Scientist: The target is a leucine-rich repeat domain, L domain-containing protein from Medicago truncatula: MMMMRRSINCFCRFVDTCMLSPCARNQPIKIFGLKCRPRIYDVNLQKSLHAWVEAAKQRYVEEFNLIAHYTRLNPIIFTSQTLFVLKLEWLHVENYNFYVDLPSLKILGLKYVCCENQNDFIKLLNACPILQDLHIFYPRYSRLLKYDAHF

The starting minibinder is: SMKLKIIAKKLPGGLVERLEILTLVDDNDPDKFFGEVVVQSMPIPEGVDLPDDYVEEREVTEEELLQ

Folding the sequences together gives this model.
Amino acid sequence: MMMMRRSINCFCRFVDTCMLSPCARNQPIKIFGLKCRPRIYDVNLQKSLHAWVEAAKQRYVEEFNLIAHYTRLNPIIFTSQTLFVLKLEWLHVENYNFYVDLPSLKILGLKYVCCENQNDFIKLLNACPILQDLHIFYPRYSRLLKYDAHF
Amino acid sequence: SMKLKIIAKKLPGGLVERLEILTLVDDNDPDKFFGEVVVQSMPIPEGVDLPDDYVEEREVTEEELLQ
């Protein structure tokens, strides 16, 4: 059964057009949201996601929402001068050279999000000087979540 | 199936914010794969006179999306 594979490829081409086309890349955007539930790790989806995150940042995104099962997030979005809302779910943030600078961020949501180093989470909180809302959820049954935080 | 939803909101000064939502659902098994992307542009002038709360929703094909 291959019908879902064609549909996933078509979905990714649509997002490529919206985010990466020559006409689109120079247009500021306000909101980028992506919810994606592949059954397993998909290297092509992972490459596309990286490109879409880069494009959103380059286009001065203000609200970034990402729910992306079985994916890893390069932390380039964590150095954004314009980002106002950041919500991440069901993903792993990679990179041990993690730089964070989020001077405009007011709303931060992390649900089922893992970091390689627990200190990276502390760095994230310290980089958000005007943060108003913080929502963090870590289910105790997940072996990828190593901390319990309430804010 | 793929469904495109477009919402246009009129702003002062003749500007329009467009919100586009593309949703992909497996018709045979909705829990197998789900993809949704939402993109909202910054306000731009719109050459078409729209109602204050314009909403469009339809199923789409690959050919239509790549235009």

Colleague: All structures and effects here come from comparing computed predictions, not from measurements.

Scientist: In the binder's third strand, G35 grazes target F11, K35 and C36, while E62 in its helix rests against target C10. What does G35->S/E62->K do to binding strength?

Colleague: Predicted binding strength drops sharply, so the starting design remains the parent sequence. No reliable bound structure emerges to show whether the added side chain or the reversed charge is responsible.

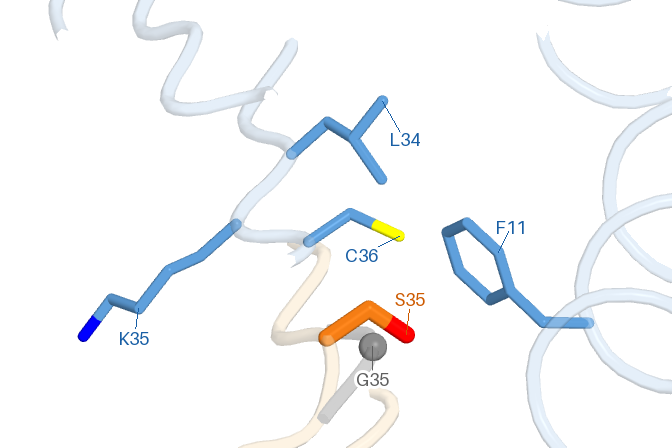
G35->S near target F11, L34, K35 and C36, with the old residue gray, the new one orange and the target's residues blue. Throughout, dashed lines are the polar contacts of just the one model drawn; some don't hold up in repeat predictions, and the text doesn't count them.

Scientist: E17, in the binder's second strand, forms a salt bridge with target K30, and V37, in the third, nestles against target F11, F14, V15 and F32. Is E17->Q/V37->T a gain, loss or wash?

Colleague: A large predicted loss, with no trustworthy placement of the binder. Glutamine gives up the charge, and threonine brings a hydroxyl to a hydrophobic patch. Either could be costly.

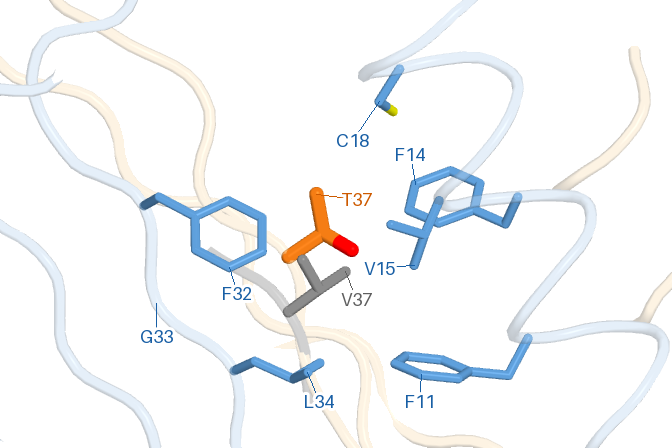
V37->T among target F11, F14, V15 and F32.

Scientist: Binder V39, also in the third strand, only brushes target M19, I29, I31 and F32. Would V39->A hurt the binder's grip?

Colleague: Yes, it is expected to weaken binding, and the binding position becomes uncertain. Light as its contacts are, valine may cover nonpolar surface that alanine cannot reach.

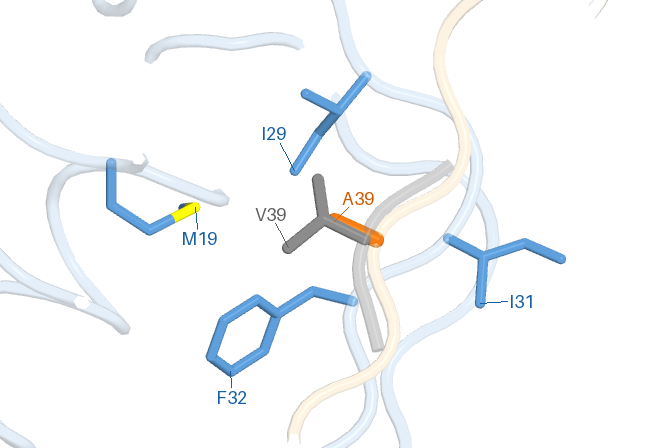
V39->A beside target M19, I29, I31 and F32.

Scientist: The binder's second-strand L22 lies against target F11 and F14, and its loop residue D26 skims target M4. Identify the impact of L22->F/D26->N.

Colleague: Modelled binding strength decreases. A rigid ring may fit those target phenylalanines less well than leucine, but there is no dependable structure, and losing the loop's charge could also matter.

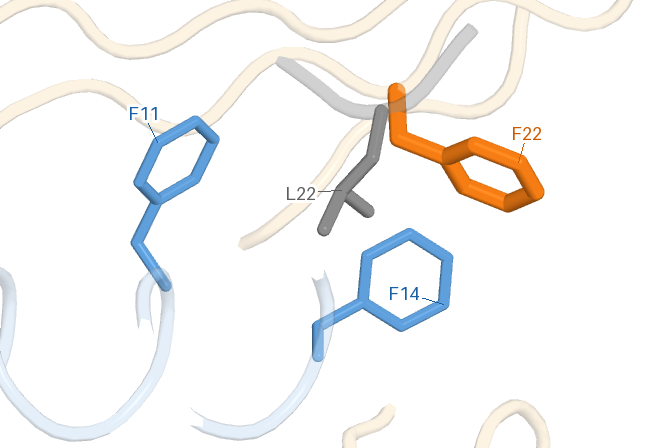
L22->F facing target F11 and F14.

Scientist: Quick check on L22->F/G35->S, which changes that leucine along with the glycine near target F11, K35 and C36: gain, loss or wash?

Colleague: A predicted loss, again without a convincing complex. Both mutations have now appeared in different unfavorable pairs, which casts suspicion on each but isolates neither.

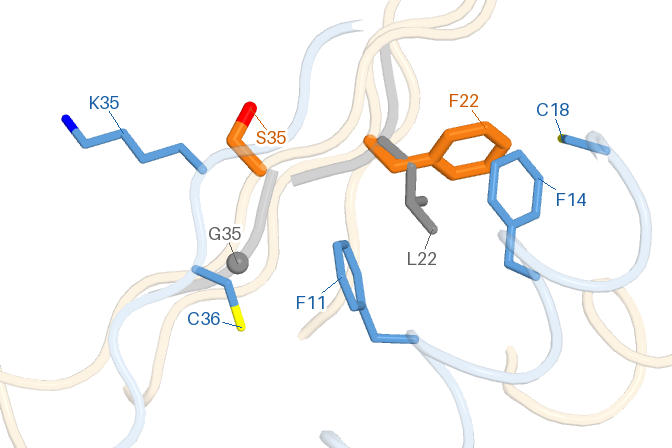
L22->F/G35->S laid onto the earlier design's pose, near target F11, F14, C18, K35 and C36.

Scientist: Binder V37 sits on the patch around target F11 and V15, and its neighbor V38 hydrogen-bonds to target G33, backbone to backbone. Would V37->M/V38->M loosen the grip?

Colleague: No, predicted binding improves, and this becomes the parent sequence. M37 contacts target V15 and C18, and M38 keeps the backbone bond. Binder V39 settles against target I29 and F32, and binder M42 gains a backbone bond to target P28, although binder E17 and Q40 lose their salt bridge and packing, respectively, with target K30. Long, flexible methionines may seat the strand better, but the credit belongs to the pair.

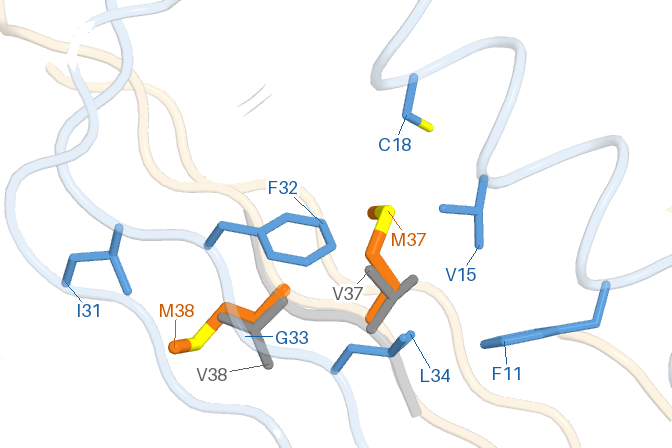
V37->M/V38->M with target F11, V15, C18, F32 and G33.

Scientist: Binder G35 has only glancing contact with target F11, K35 and C36, while V60, in a binder loop, leans on target F14. How does G35->Y/V60->F affect binding?

Colleague: Computed binding strength falls steeply. The binder cannot be placed reliably, so crowding by one or both new rings is only a guess.

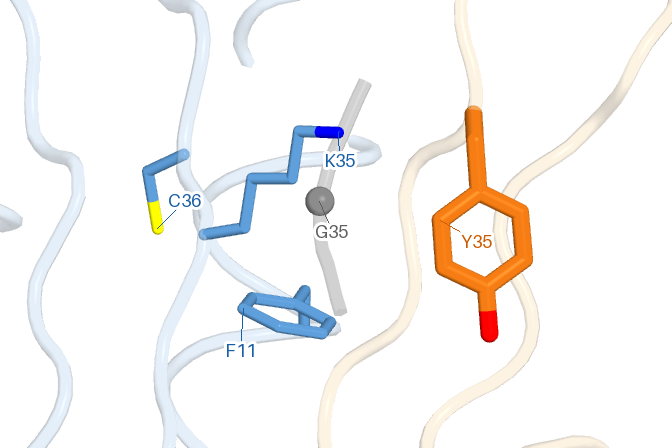
G35->Y laid onto the earlier design's pose, beside target F11, K35 and C36.

Scientist: The binder's loop residue K32 sits near the similarly charged target R39, and its third-strand F34 shares a backbone hydrogen bond with target R37. K32->Y/F34->M: gain, loss or wash?

Colleague: A predicted gain, and both mutations join the parent sequence. Y32 hydrogen-bonds to the backbone of target R37. M34 keeps its own backbone bond and reaches target M4 and I8. Relief of charge repulsion and added nonpolar contact could both contribute.

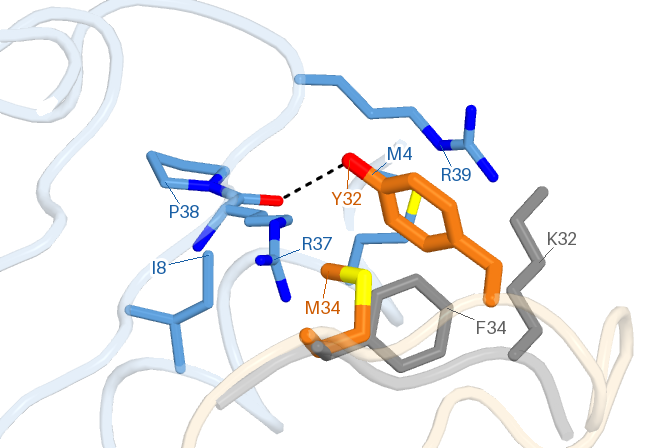
K32->Y/F34->M with target M4, I8, R37, P38 and R39.

Scientist: Binder L22 contacts target F11 and F14, and binder M38 pairs with the backbone of target G33. Would L22->V/M38->L hurt?

Colleague: Yes, binding is predicted to weaken greatly, leaving no clear bound arrangement. Valine may be too short to reach the aromatic rings, though the branched leucine at 38 could also fit poorly.

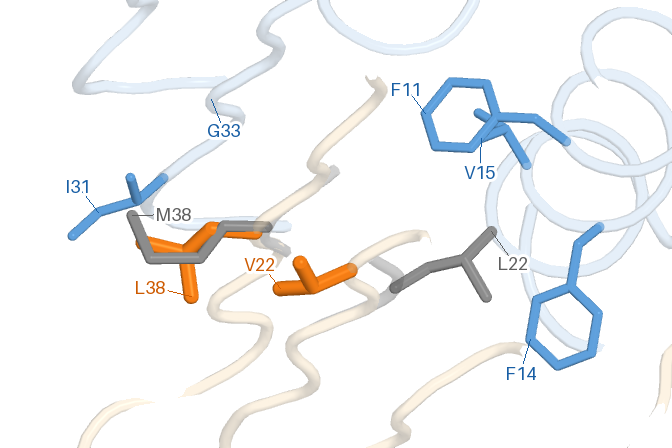
L22->V/M38->L near target F11, F14, V15, I31 and G33.

Scientist: Now take that same L22 together with E64, which touches target F14 from the binder's helix. What is the impact of L22->V/E64->Q?

Colleague: Predicted binding strength decreases markedly. Neither new residue holds a steady target contact, and the binder shifts. Its L4 and I21 meet target F14, but its L24 leaves target S7 and F11. This fits a need for leucine's reach at 22, without clearing E64->Q.

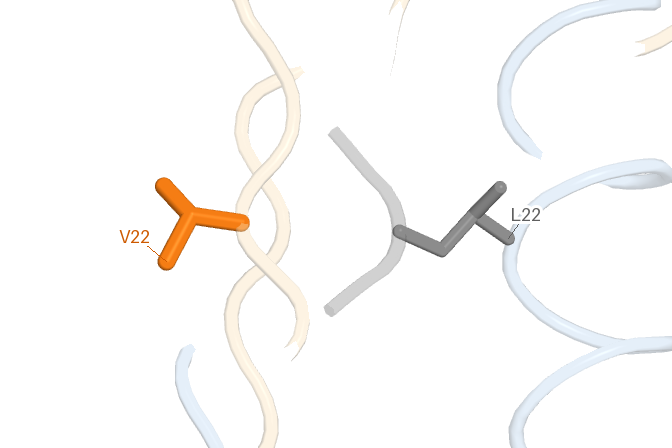
L22->V with the old binder laid onto the new pose and no target residue near enough to draw.

Scientist: In the parent sequence, loop residue D26 forms a salt bridge with target R39, and E64 lies against target F14. Is D26->Q/E64->F a gain, loss or wash?

Colleague: A heavy loss in the predictions, with the complex left uncertain. Neutral glutamine cannot preserve the salt bridge, which may matter, as may the bulkier side chain on the helix.

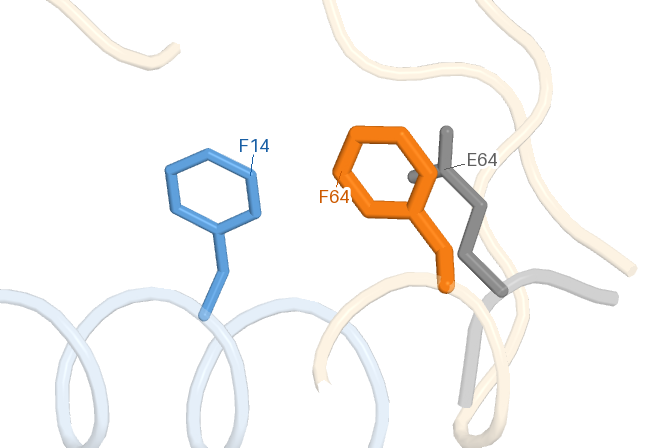
E64->F next to target F14.

Scientist: Along the binder's third strand, M34 touches target M4 and I8 and bonds to the R37 backbone. Binder Q40 pairs with the backbone of target K30 and I31 and rests on the latter. Would M34->E/Q40->R weaken the hold?

Colleague: Yes, the modelled hold is weaker. Those backbone bonds survive, E34 forms salt bridges with target K35 and R37, and R40 adds contact with target K30. Perhaps these gains cannot repay losing methionine's packing and binder Y32's hydrogen bond, or placing arginine beside a lysine.

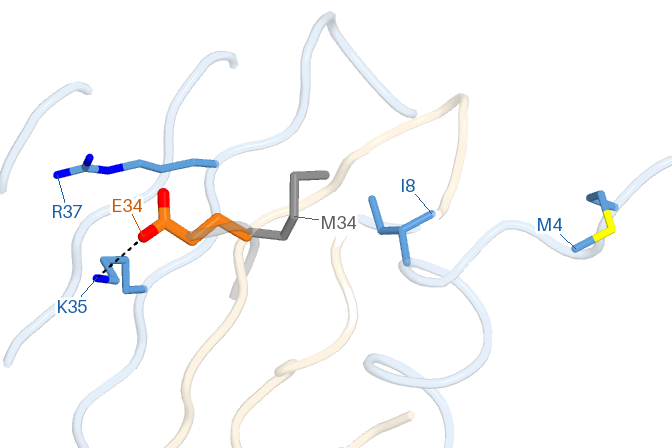
M34->E with target M4, I8, K35 and R37.

Scientist: Binder E36, in the same strand, holds target K35 through both a backbone hydrogen bond and a salt bridge. Identify the impact of E36->W.

Colleague: Predicted binding strength increases, making this the parent sequence. The binder shifts, and W36 lies against target F11, V15, C18, M19 and F32, much of the patch that binder V37 originally covers. Binder Y32 and M34 lose their hydrogen bonds to target R37, while binder D29 gains a salt bridge with target R39. The strand appears to slide, and burying the broad indole ring probably outweighs the polar contacts given up.

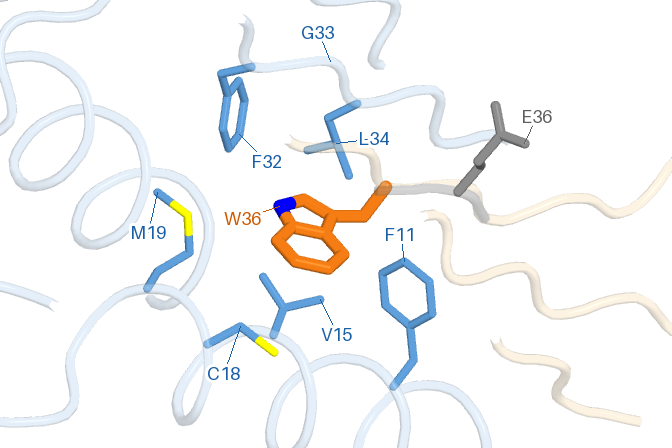
E36->W against target F11, V15, C18, M19 and F32.

Scientist: The binder's second-strand L24 covers target S7, I8 and F11, and its loop residue D26 now rests on target M4. Quick check on L24->Q/D26->M: gain, loss or wash?

Colleague: A large computed loss, with no credible docking. A polar amide probably suits target I8 and F11 poorly, though the loop mutation may share the blame.

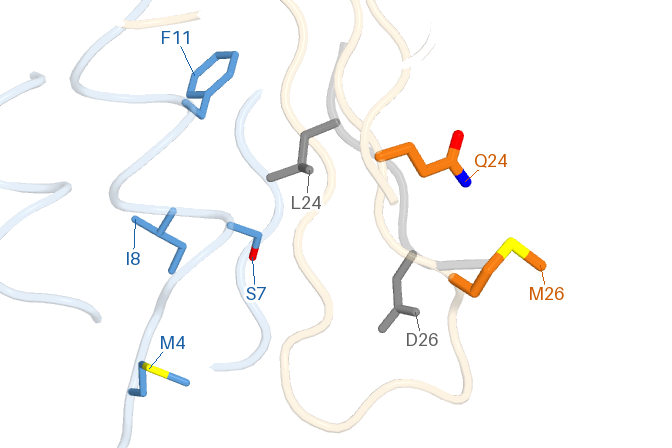
L24->Q/D26->M beside target M4, S7, I8 and F11.

Scientist: Binder G35 now makes a backbone hydrogen bond with target K35, while S41, farther along the binder's strand, has no consistent target contact. Would G35->E/S41->I hurt the grip?

Colleague: No, the expected grip improves, and both mutations enter the parent sequence. E35 keeps the backbone bond and adds a salt bridge with target K35, and I41 lies against target K30. Either could help. The unfavorable pairs with serine or tyrosine at 35 precede the shift, so those side chains probably face different surroundings.

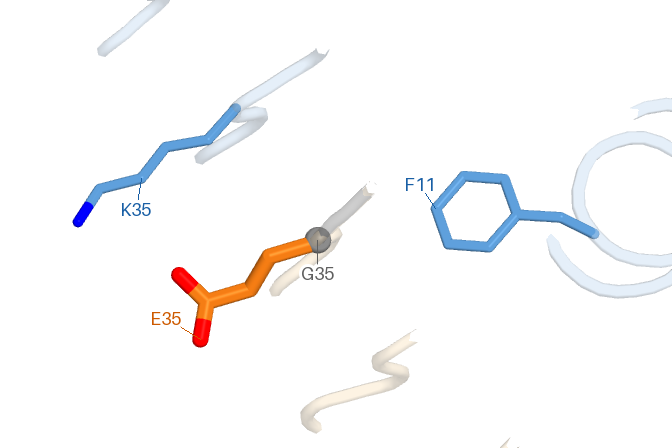
G35->E with target F11 and K35.

Scientist: D31, in a binder loop, just grazes target R37, and binder W36 spans target F11, V15, C18, M19 and F32. What does D31->G/W36->E do?

Colleague: Modelled binding strength decreases sharply. G31 still hardly meets the target. E36 stays against target F11, V15 and F32 but loses C18 and M19. A smaller, charged side chain in that hydrophobic patch is the likely problem.

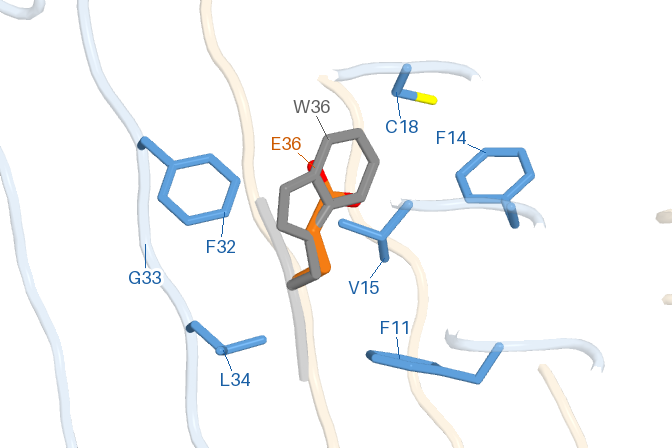
W36->E among target F11, F14, V15, C18 and F32.

Scientist: And D31->N alone, at that loop position skimming target R37: gain, loss or wash?

Colleague: A predicted wash, so the parent sequence stays. Asparagine makes the same faint contact, suggesting that aspartate's charge contributes little here.

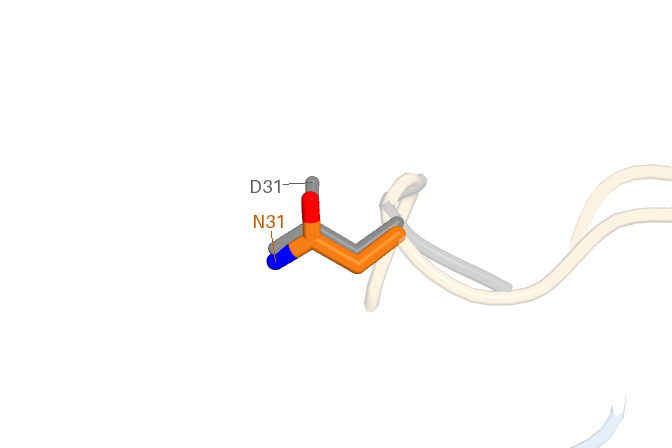
D31->N, with no target residue close enough to draw.

Scientist: The binder's second-strand E20 brushes target C18, and L66 in its helix brushes target R13. Would E20->R/L66->Y hurt binding?

Colleague: No, binding is expected to hold about steady, and neither mutation is kept. R20 and Y66 sit more snugly against those same partners, but the closer contact brings no evident benefit.

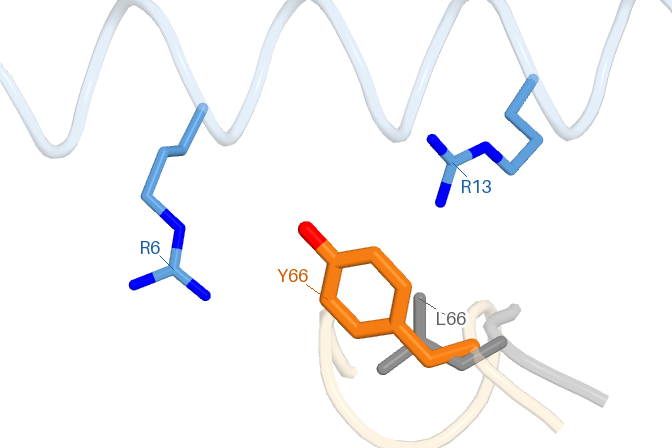
L66->Y near target R6 and R13.

Scientist: Return to binder D31 and its slight contact with target R37. What is the impact of D31->G by itself?

Colleague: Predicted binding strength is essentially unaffected, and the parent sequence stands. The contact stays marginal, while binder M34 picks up target I8. This points to W36->E as the damaging half of the earlier pair.

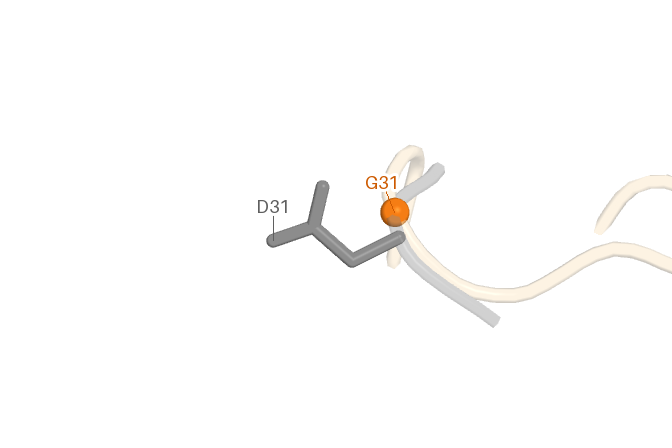
D31->G, with no target residue within drawing range.

Scientist: Which design comes out best overall?

Colleague: The one carrying K32->Y/F34->M/G35->E/E36->W/V37->M/V38->M/S41->I, which has a confidently modelled interface and is predicted to bind far better than the start: SMKLKIIAKKLPGGLVERLEILTLVDDNDPDYFMEWMMVQIMPIPEGVDLPDDYVEEREVTEEELLQ

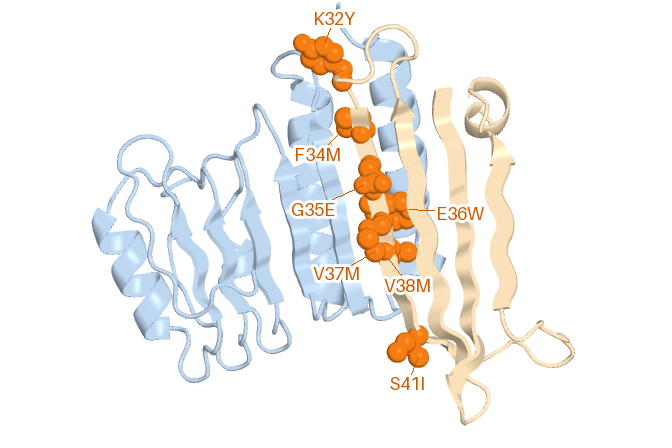
The whole final complex, with the target pale blue, the binder pale orange and side chains that differ from the start as orange spheres.

Scientist: So what does this target want from a binder?

Colleague: The predictions favor a strand paired with the target's own, backed by hydrophobic side chains against its helix. Backbone hydrogen bonds join binder F33 to target R37, E35 to target K35, M37 to target G33, and V39 to target K30 and I31.

The best-supported side-chain preference is a large aromatic, tryptophan, at binder position 36, covering target F11, V15, C18, M19 and F32. Leucines at 22 and 24 extend that cover over target I8, F11 and F14. Paired mutations also favor tyrosine at 32 near target R39, flexible methionines at 34, 37 and 38, and isoleucine at 41. Around this core, the binder's acidic E17, E35 and E62 meet target K30, K35 and R6, respectively, while position 31 tolerates asparagine or glycine.

The predictions argue against putting a charge in the tryptophan's patch and, at least in the starting pose, against trimming binder V39. With less certainty, since these mutations come in pairs, they also disfavor resizing binder L22 or making positions 24 and 34 polar.